# Reading an antibody interface with a DUF6894 protein

The target, a DUF6894 domain-containing protein from Mesorhizobium: MALYYFDIDENGDLYPDDQGTNCEDFPQVKREAISALVDMIKESLPDGDHHRLSIKVRNDSGTIVLQVALNFDVEAEHRSARTSPDSHV

The starting antibody Fv: VH: QVQLVQSGAEVKKPGASVKVSCKGSGYTFNWRFVHWVRQAPGQRLEWIGEIKVRRGGAKYNQKFKGRVTLTVDISASTAYMELSSLRSEDTAVYYCARSIFGVIKIGVLDIWGQGTLVTVSS VL: DVVMTQSPLSLPVTPGEPASISCRSSQSLLSFFGKNKLNWYLQKPGQSPQLLIYGASNRDSGVPDRFSGSGSGTDFTLKISRVEAEDVGVYYCMQYFESPLTFGQGTKVEIK

Computed backbone of the complex, before any changes:
């Protein structure tokens, strides 16, 4: 059982972890980090065509022991010109 | 220490608007969301909506049908809730609360303001 | 909307005795990663709600260990192993699985 700190970066917005979470082993650290990424996307869907969400995990000594990230990209297939059938974005 | 301090009680007439403020004290805003919840006399707590602190963007309980507007002034560390076209059934204590980002606490409302009584009467 | 149903709605207790509060949701609150999106709050007389338990079973910092939460899916329980005078107030469960966030009716705990 050790204390780990999960610092969150969402599109450059930093959310440092000042509480920490006790984890029994490294597989639990990894599960917590991945689960948090999924929960954050569910809570707030990406608001643009590109969204980066990452977590850096620090141990008690301040050493980064894990980094996980989700990248979300939306790409439109085509746009219509104004002299063709109207398109709305 | 983390605190949310809300503006004082308001008395309004039907049809008016009210704007309640919720100020985070003495530190950098590192919250993802501010939520608004109300409690009418003798009723359960009712979620009004949420706003993302850093980027804006609000989500509303459909019950309020466009009568509510949530905003944030990051430079003042203050969130606002404006409720328009007030009715007597809008009489309630209005709370703000933060959504903390701790890995196990994603989406958890852990710090609440002291509440703001809004009374709507003719 | 997810409907949250508490029982009992009123719970008179003798100091030193246990108390148990039930909360049921109209749909499962269990996430894909096995986390229950259910919180317990205490609203003491004249105060704002305060967080007791998050994720169905995790005590918030500073909450006495006489409080415990359990359950999964649709059925949840808050227990107080020995009720103290400072524990009086209204207890609410709240789901945060989906919007709108919804609360139970509340359970008023009072000393008899």
């Amino acid at each position: 059982m050790a204390l780990y700190y999960f610092d969150i970066d969402e599109n450059g917005d930093l959310y440092p972890d000042d509480q920490g979470t006790n984890c029994e082993d490294f597989p639990q650290v990894k599960r917590e980090a991945i689960s948090a990424l999924v929960d954050m996307i569910k809570e707030s869907l990406p608001d643009g065509d590109h969204h980066r969400l990452s977590i850096k995990v620090r141990n008690d000594s301040g050493t980064i022991v894990l980094q996980v990230a989700l990248n979300f990209d939306v790409e439109a297939e085509h746009r219509s010109a104004r002299t063709s059938p109207d398109s709305h974005v | 220490q983390v605190q949310l301090v809300q503006s004082g009680a308001e008395v309004k007439k039907p049809g008016a608007s009210v704007k309640v403020s919720c100020k985070g004290s003495g530190y950098t805003f590192n919250w993802r969301f501010v939520h608004w919840v109300r409690q009418a006399p003798g009723q359960r707590l009712e979620w009004i909506g949420e706003i993302k602190v850093r980027r804006g963007g609000a989500k509303y309980n459909q019950k309020f049908k466009g009568r509510v507007t949530l905003t944030v002034d990051i430079s003042a560390s203050t969130a606002y809730m404006e409720l328009s076209s007030l009715r007597s059934e809008d009489t309630a204590v209005y709370y703000c609360a933060r959504s903390i980002f701790g890995v196990i606490k994603i989406g958890v409302l852990d710090i609440w303001g002291q509440g703001t009584l809004v009374t709507v009467s003719s | 909307d997810v409907v949250m149903t508490q029982s009992p709605l009123s719970l008179p207790v003798t100091p030193g005795e246990p108390a148990s509060i039930s909360c049921r949701s109209s749909q499962s609150l269990l996430s894909f990663f096995g986390k229950n999106k259910l919180n317990w709050y205490l609203q003491k007389p004249g105060q704002s709600p305060q967080l007791l338990i998050y994720g169905a079973s995790n005590r918030d910092s500073g909450v006495p260990d006489r409080f415990s939460g359990s359950g999964s899916g649709t059925d949840f329980t808050l227990k107080i192993s020995r009720v103290e005078a400072e524990d009086v107030g209204v207890y609410y469960c709240m789901q945060y699985f989906e919007s709108p966030l919804t609360f139970g009716q509340g359970t008023k705990v009072e000393i008899k």

The site spans a helical stretch from target Glu32 to Ser44 and neighboring strands and loops. It mixes acidic residues, including Glu10, Asp13, Asp39 and Glu43, with the greasier surfaces of Phe6, Tyr15 and Met40. Numbering runs sequentially along each chain, without an antibody scheme. All structures and binding effects here are computed, not measured.

## The heavy-chain loops across helix and strands

Heavy-chain Phe33, in CDR-H1, rests against target Glu43 and Ser44. Would Phe33 to His make a stronger or a weaker candidate? Weaker, the prediction suggests. Histidine only grazes target Tyr15, and neighboring heavy-chain Arg32 trades target Glu10, Tyr15 and Met40 for a salt bridge with Asp18. The phenyl ring may help hold that arginine in place.

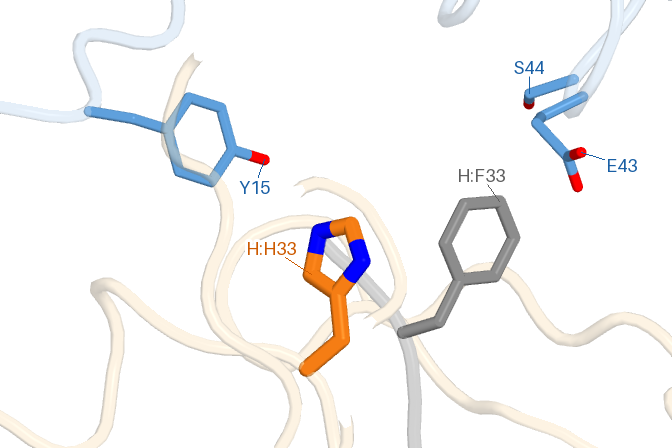
Heavy-chain Phe33 to His near target Tyr15, Glu43 and Ser44, with the old side chain gray, the new one orange and target residues blue. Only one of the repeated predictions is pictured each time, with dashes for its possible hydrogen bonds; the discussion ignores those that don't recur across predictions.

Heavy-chain Val103, in CDR-H3, nestles against target Phe6, Glu32 and Ala36. Following Val103 to Ile, how does the variant compare with the incumbent, the best design so far? It is predicted to bind comparably, so valine stays. The longer side chain touches the same residues.

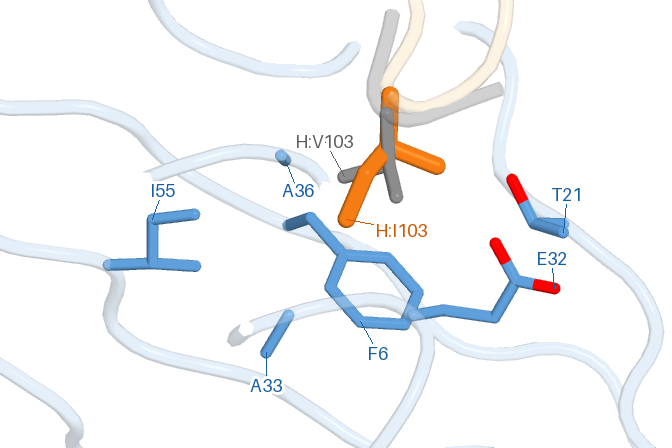
Heavy-chain Val103 to Ile near target Phe6, Glu32 and Ala36.

Heavy-chain Phe101, also in CDR-H3, lies against target Ile8 and Tyr15. Is Phe101 to Ala predicted to be an improvement? Yes, and this variant becomes the incumbent. Alanine gives up Ile8 but keeps Tyr15, while heavy-chain Lys59 gains a hydrogen bond to the backbone of target Glu43. Removing the bulky ring may let the antibody settle more comfortably.

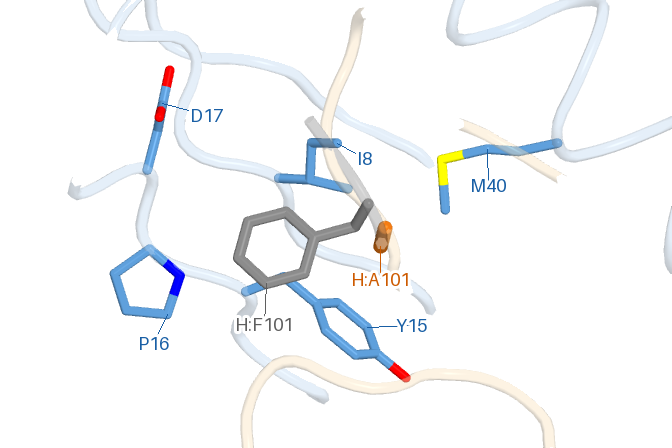
Heavy-chain Phe101 to Ala near target Ile8 and Tyr15.

Heavy-chain Arg32, in CDR-H1, forms salt bridges with target Glu10 and Glu43, leans on Tyr15 and Met40, and hydrogen-bonds to the Met40 backbone. Is Arg32 to Asn better, worse or the same for binding? Far worse, by prediction. Asparagine holds no steady contact, the antibody shifts, and heavy-chain Ala101 loses target Tyr15. A short, neutral side chain presumably cannot link the two acids.

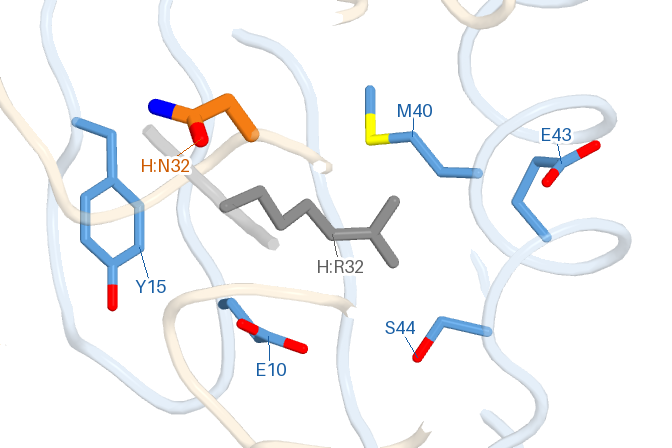
Heavy-chain Arg32 to Asn near target Glu10, Tyr15, Met40 and Glu43.

## Around target Lys42 and Glu43

Light-chain Phe97, in CDR-L3, hydrogen-bonds through its backbone to target Lys42. Would Phe97 to Tyr strengthen or weaken the candidate? Neither: modelled binding is about equal, and phenylalanine stays. The bond persists, as suits a contact made by the main chain.

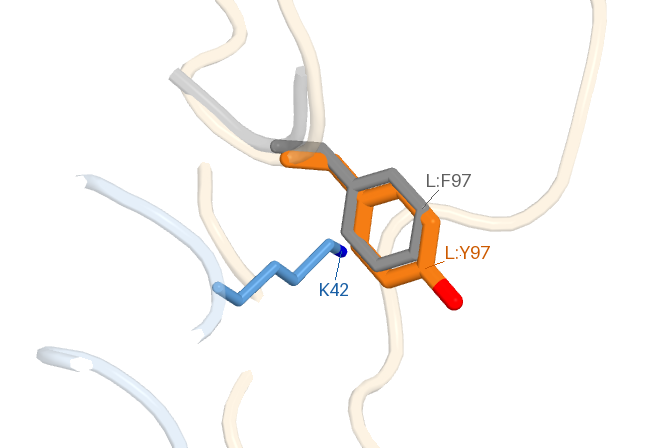
Light-chain Phe97 to Tyr near target Lys42.

Heavy-chain Arg32 still links target Glu10 and Glu43 while touching Tyr15 and Met40. Following Arg32 to Phe, how does binding compare with the incumbent's? It is predicted to be far worse. The variant cannot be placed reliably on the target, so its contacts are unknown. Like asparagine, phenylalanine lacks the positive charge that these acids seem to require.

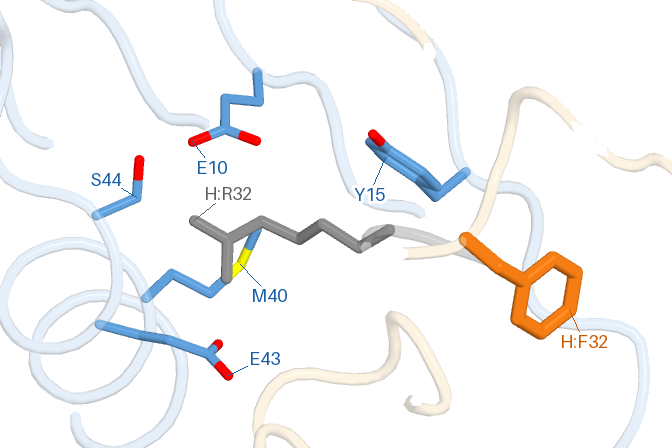
Heavy-chain Arg32 to Phe, laid onto the earlier design's pose, near target Glu10, Tyr15, Met40 and Glu43.

## Beside target Pro16 and Thr21

Heavy-chain Phe29, in CDR-H1, sits against target Pro16. Is Phe29 to Ser expected to improve on the incumbent? Yes, and the mutation is carried forward. Serine only brushes target Leu14, Tyr15 and Pro16. Elsewhere, heavy-chain Arg32, Lys59 and Gly107 gain hydrogen bonds to target Ser44, the Leu45 backbone and Glu43, respectively, and heavy-chain Glu50 no longer crowds the like-charged target Glu43. A smaller residue here may permit a better fit across the site.

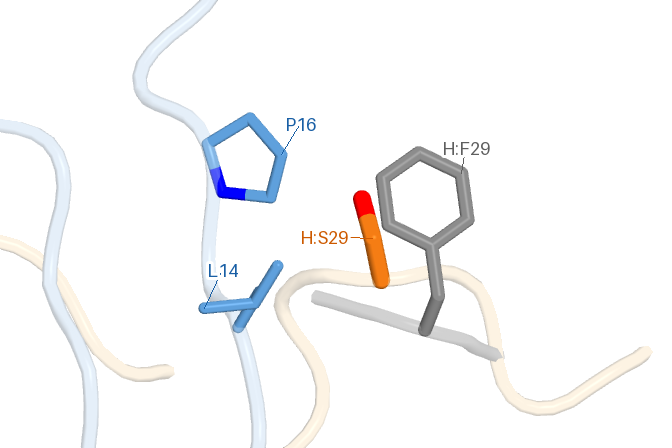
Heavy-chain Phe29 to Ser near target Leu14 and Pro16.

In this new incumbent, heavy-chain Val103 still meets target Phe6, Glu32 and Ala36. Is Val103 to Ile now better, worse or the same? About the same in predicted binding, so it is set aside. Isoleucine exchanges target Glu32 for Thr21, and heavy-chain Arg32 loses its bond to target Ser44, with no evident net effect.

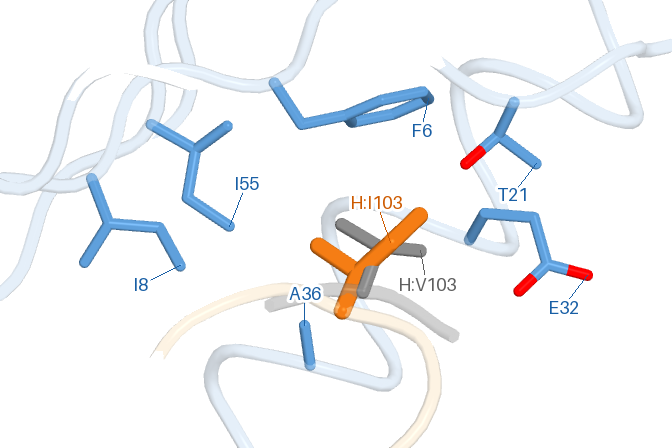
Heavy-chain Val103 to Ile near target Phe6, Thr21, Glu32 and Ala36.

Next along CDR-H3, heavy-chain Ile104 touches target Thr21. Would Ile104 to Gly give a stronger or a weaker candidate? Neither, the computation suggests, and isoleucine remains. Glycine makes no lasting contact, so the packing against Thr21 probably contributes little.

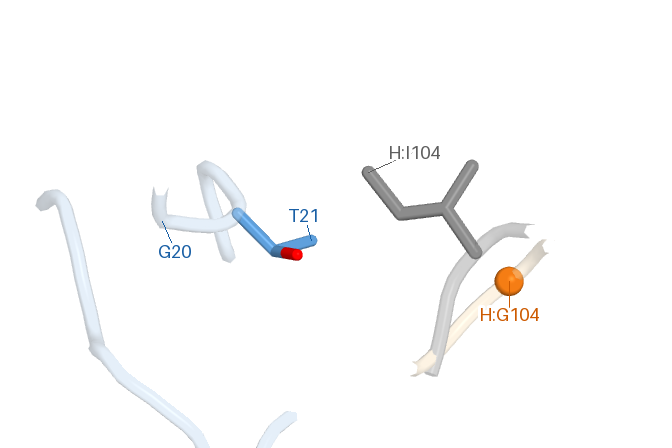
Heavy-chain Ile104 to Gly near target Gly20 and Thr21.

## Along the helix

Light-chain Phe97 retains its backbone hydrogen bond to target Lys42. Following Phe97 to Tyr, now alongside heavy-chain Ser29, how does the variant compare? It is expected to bind comparably and is not kept. The Lys42 bond survives, while that between heavy-chain Gly107 and target Glu43 disappears at little apparent cost.

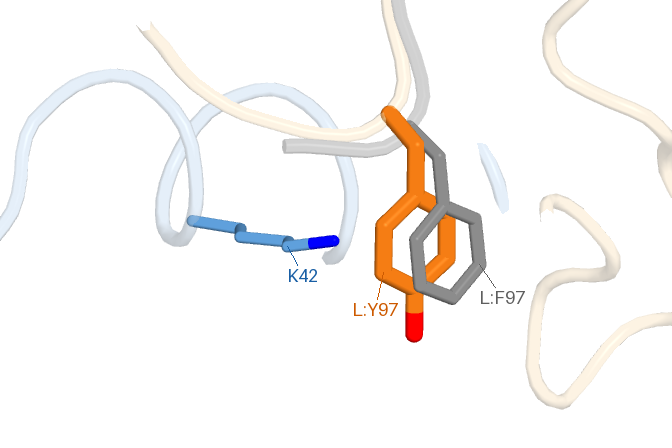
Light-chain Phe97 to Tyr beside target Lys42.

Heavy-chain Val103 offers a compact, branched side chain to target Phe6, Glu32 and Ala36. Is Val103 to Leu predicted to be an improvement? No, it is roughly equal, and valine stays. Leucine keeps Phe6 and Glu32 but swaps Ala36 for target Thr21. This patch seems to accept several aliphatic shapes.

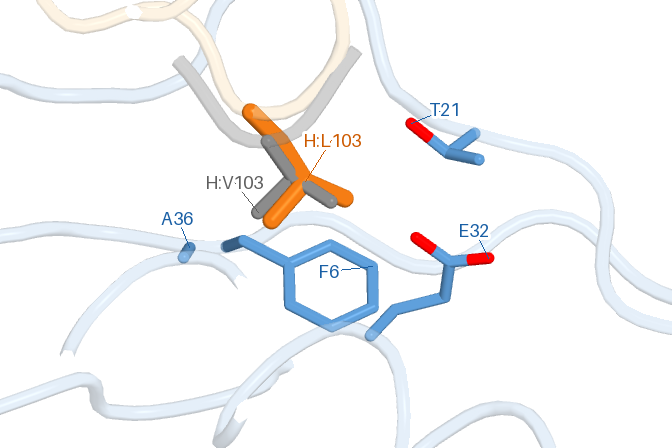
Heavy-chain Val103 to Leu near target Phe6, Thr21, Glu32 and Ala36.

## The loop from target Pro16 to Gln19

Heavy-chain Gly102, in CDR-H3, makes only glancing contact with target Ile8. Is Gly102 to Asn better, worse or the same for binding? Better, by prediction, and it becomes the incumbent. Asparagine hydrogen-bonds to target Gln19. Meanwhile heavy-chain Arg32 loses its hydrogen bonds to target Met40 and Ser44, and heavy-chain Phe33 parts from target Glu43. Amides can both donate and accept hydrogen bonds, and the new pairing plausibly outweighs those losses.

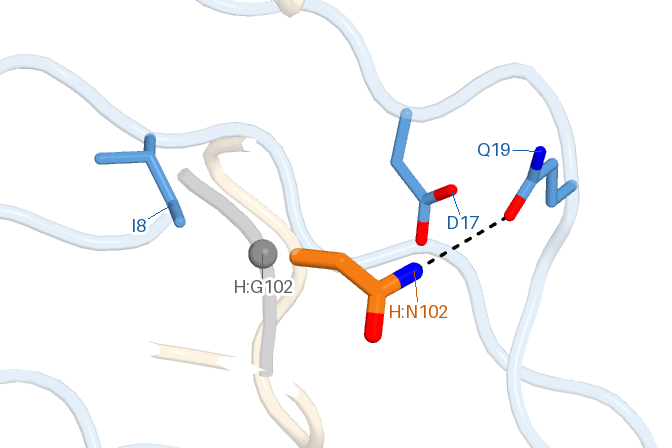
Heavy-chain Gly102 to Asn near target Ile8, Asp17 and Gln19.

Heavy-chain Ser29 skims target Leu14, Tyr15 and Pro16. Would Ser29 to Trp make a stronger or a weaker candidate? Weaker, as modelled. Tryptophan finds no stable partner. Heavy-chain Arg32 regains its bond to target Met40 and heavy-chain Phe33 returns to target Glu43, but heavy-chain Lys59 loses target Leu45. These mixed changes do not explain the result, though serine's advantage over both aromatics suggests that bulk is unwelcome here.

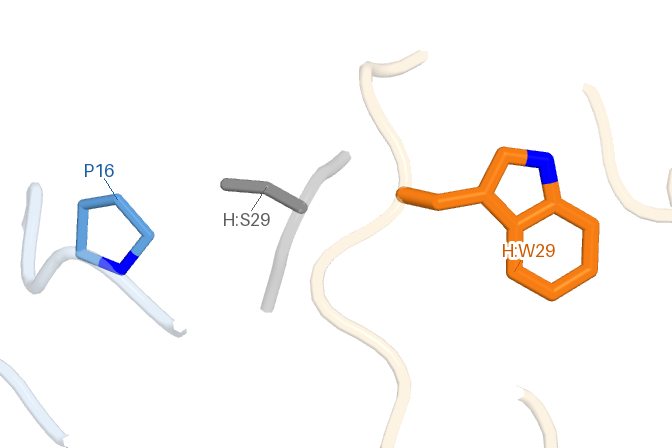
Heavy-chain Ser29 to Trp near target Pro16.

## Antibody lysines facing the helix

Heavy-chain Lys59, in CDR-H2, hydrogen-bonds to the backbone of target Glu43, Ser44 and Leu45. Following Lys59 to Ser, how does binding compare with the incumbent's? It is computed to be similar, and lysine stays. Serine loses those bonds and scarcely reaches target Asp47. The bonds that Lys59 gained earlier may therefore have accompanied the improvements without causing them.

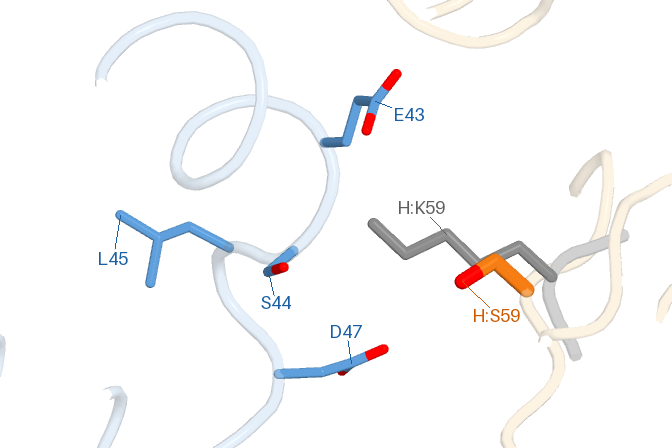
Heavy-chain Lys59 to Ser near target Glu43, Ser44, Leu45 and Asp47.

Light-chain Lys37, in CDR-L1, forms a salt bridge with target Asp39. Is Lys37 to Tyr predicted to improve on the incumbent? No, it comes out about level and is not kept. Tyrosine hydrogen-bonds to Asp39 and lies against it, perhaps compensating for the lost charge pair. Heavy-chain Val103 also trades target Glu32 for Ile8.

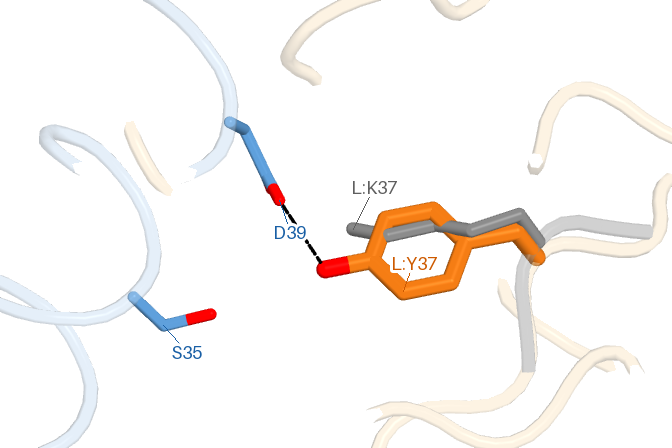
Light-chain Lys37 to Tyr near target Ser35 and Asp39.

## The whole interface

The best design carries heavy-chain Phe29 to Ser, Phe101 to Ala and Gly102 to Asn. It is predicted to bind far better than the start, with a confidently modelled interface.

Its sequence: VH: QVQLVQSGAEVKKPGASVKVSCKGSGYTSNWRFVHWVRQAPGQRLEWIGEIKVRRGGAKYNQKFKGRVTLTVDISASTAYMELSSLRSEDTAVYYCARSIANVIKIGVLDIWGQGTLVTVSS VL: DVVMTQSPLSLPVTPGEPASISCRSSQSLLSFFGKNKLNWYLQKPGQSPQLLIYGASNRDSGVPDRFSGSGSGTDFTLKISRVEAEDVGVYYCMQYFESPLTFGQGTKVEIK

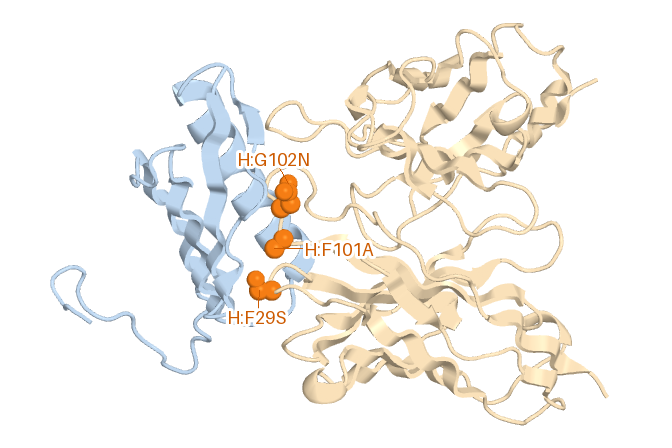
The final complex, with the target pale blue, the antibody pale orange and side chains that differ from the start as orange spheres.

The predictions favor positive charge facing this acidic site, above all heavy-chain Arg32 between target Glu10 and Glu43. Heavy-chain Lys52 and Arg55 and light-chain Lys35 pair with target Glu10, Asp13 and Glu32, respectively, while heavy-chain Ile106 and light-chain Phe33 cover the helix, although no variant tests these positions.

In the heavy chain, the predictions also favor small residues at 29 and 101, asparagine at 102 to meet target Gln19, and valine, isoleucine or leucine at 103. Heavy-chain 59 and 104 and light-chain 37 and 97 tolerate the replacements tried. The changes to avoid, on these predictions, are replacing heavy-chain Arg32, exchanging heavy-chain Phe33 for histidine, and placing bulky aromatics at heavy-chain 29 or 101.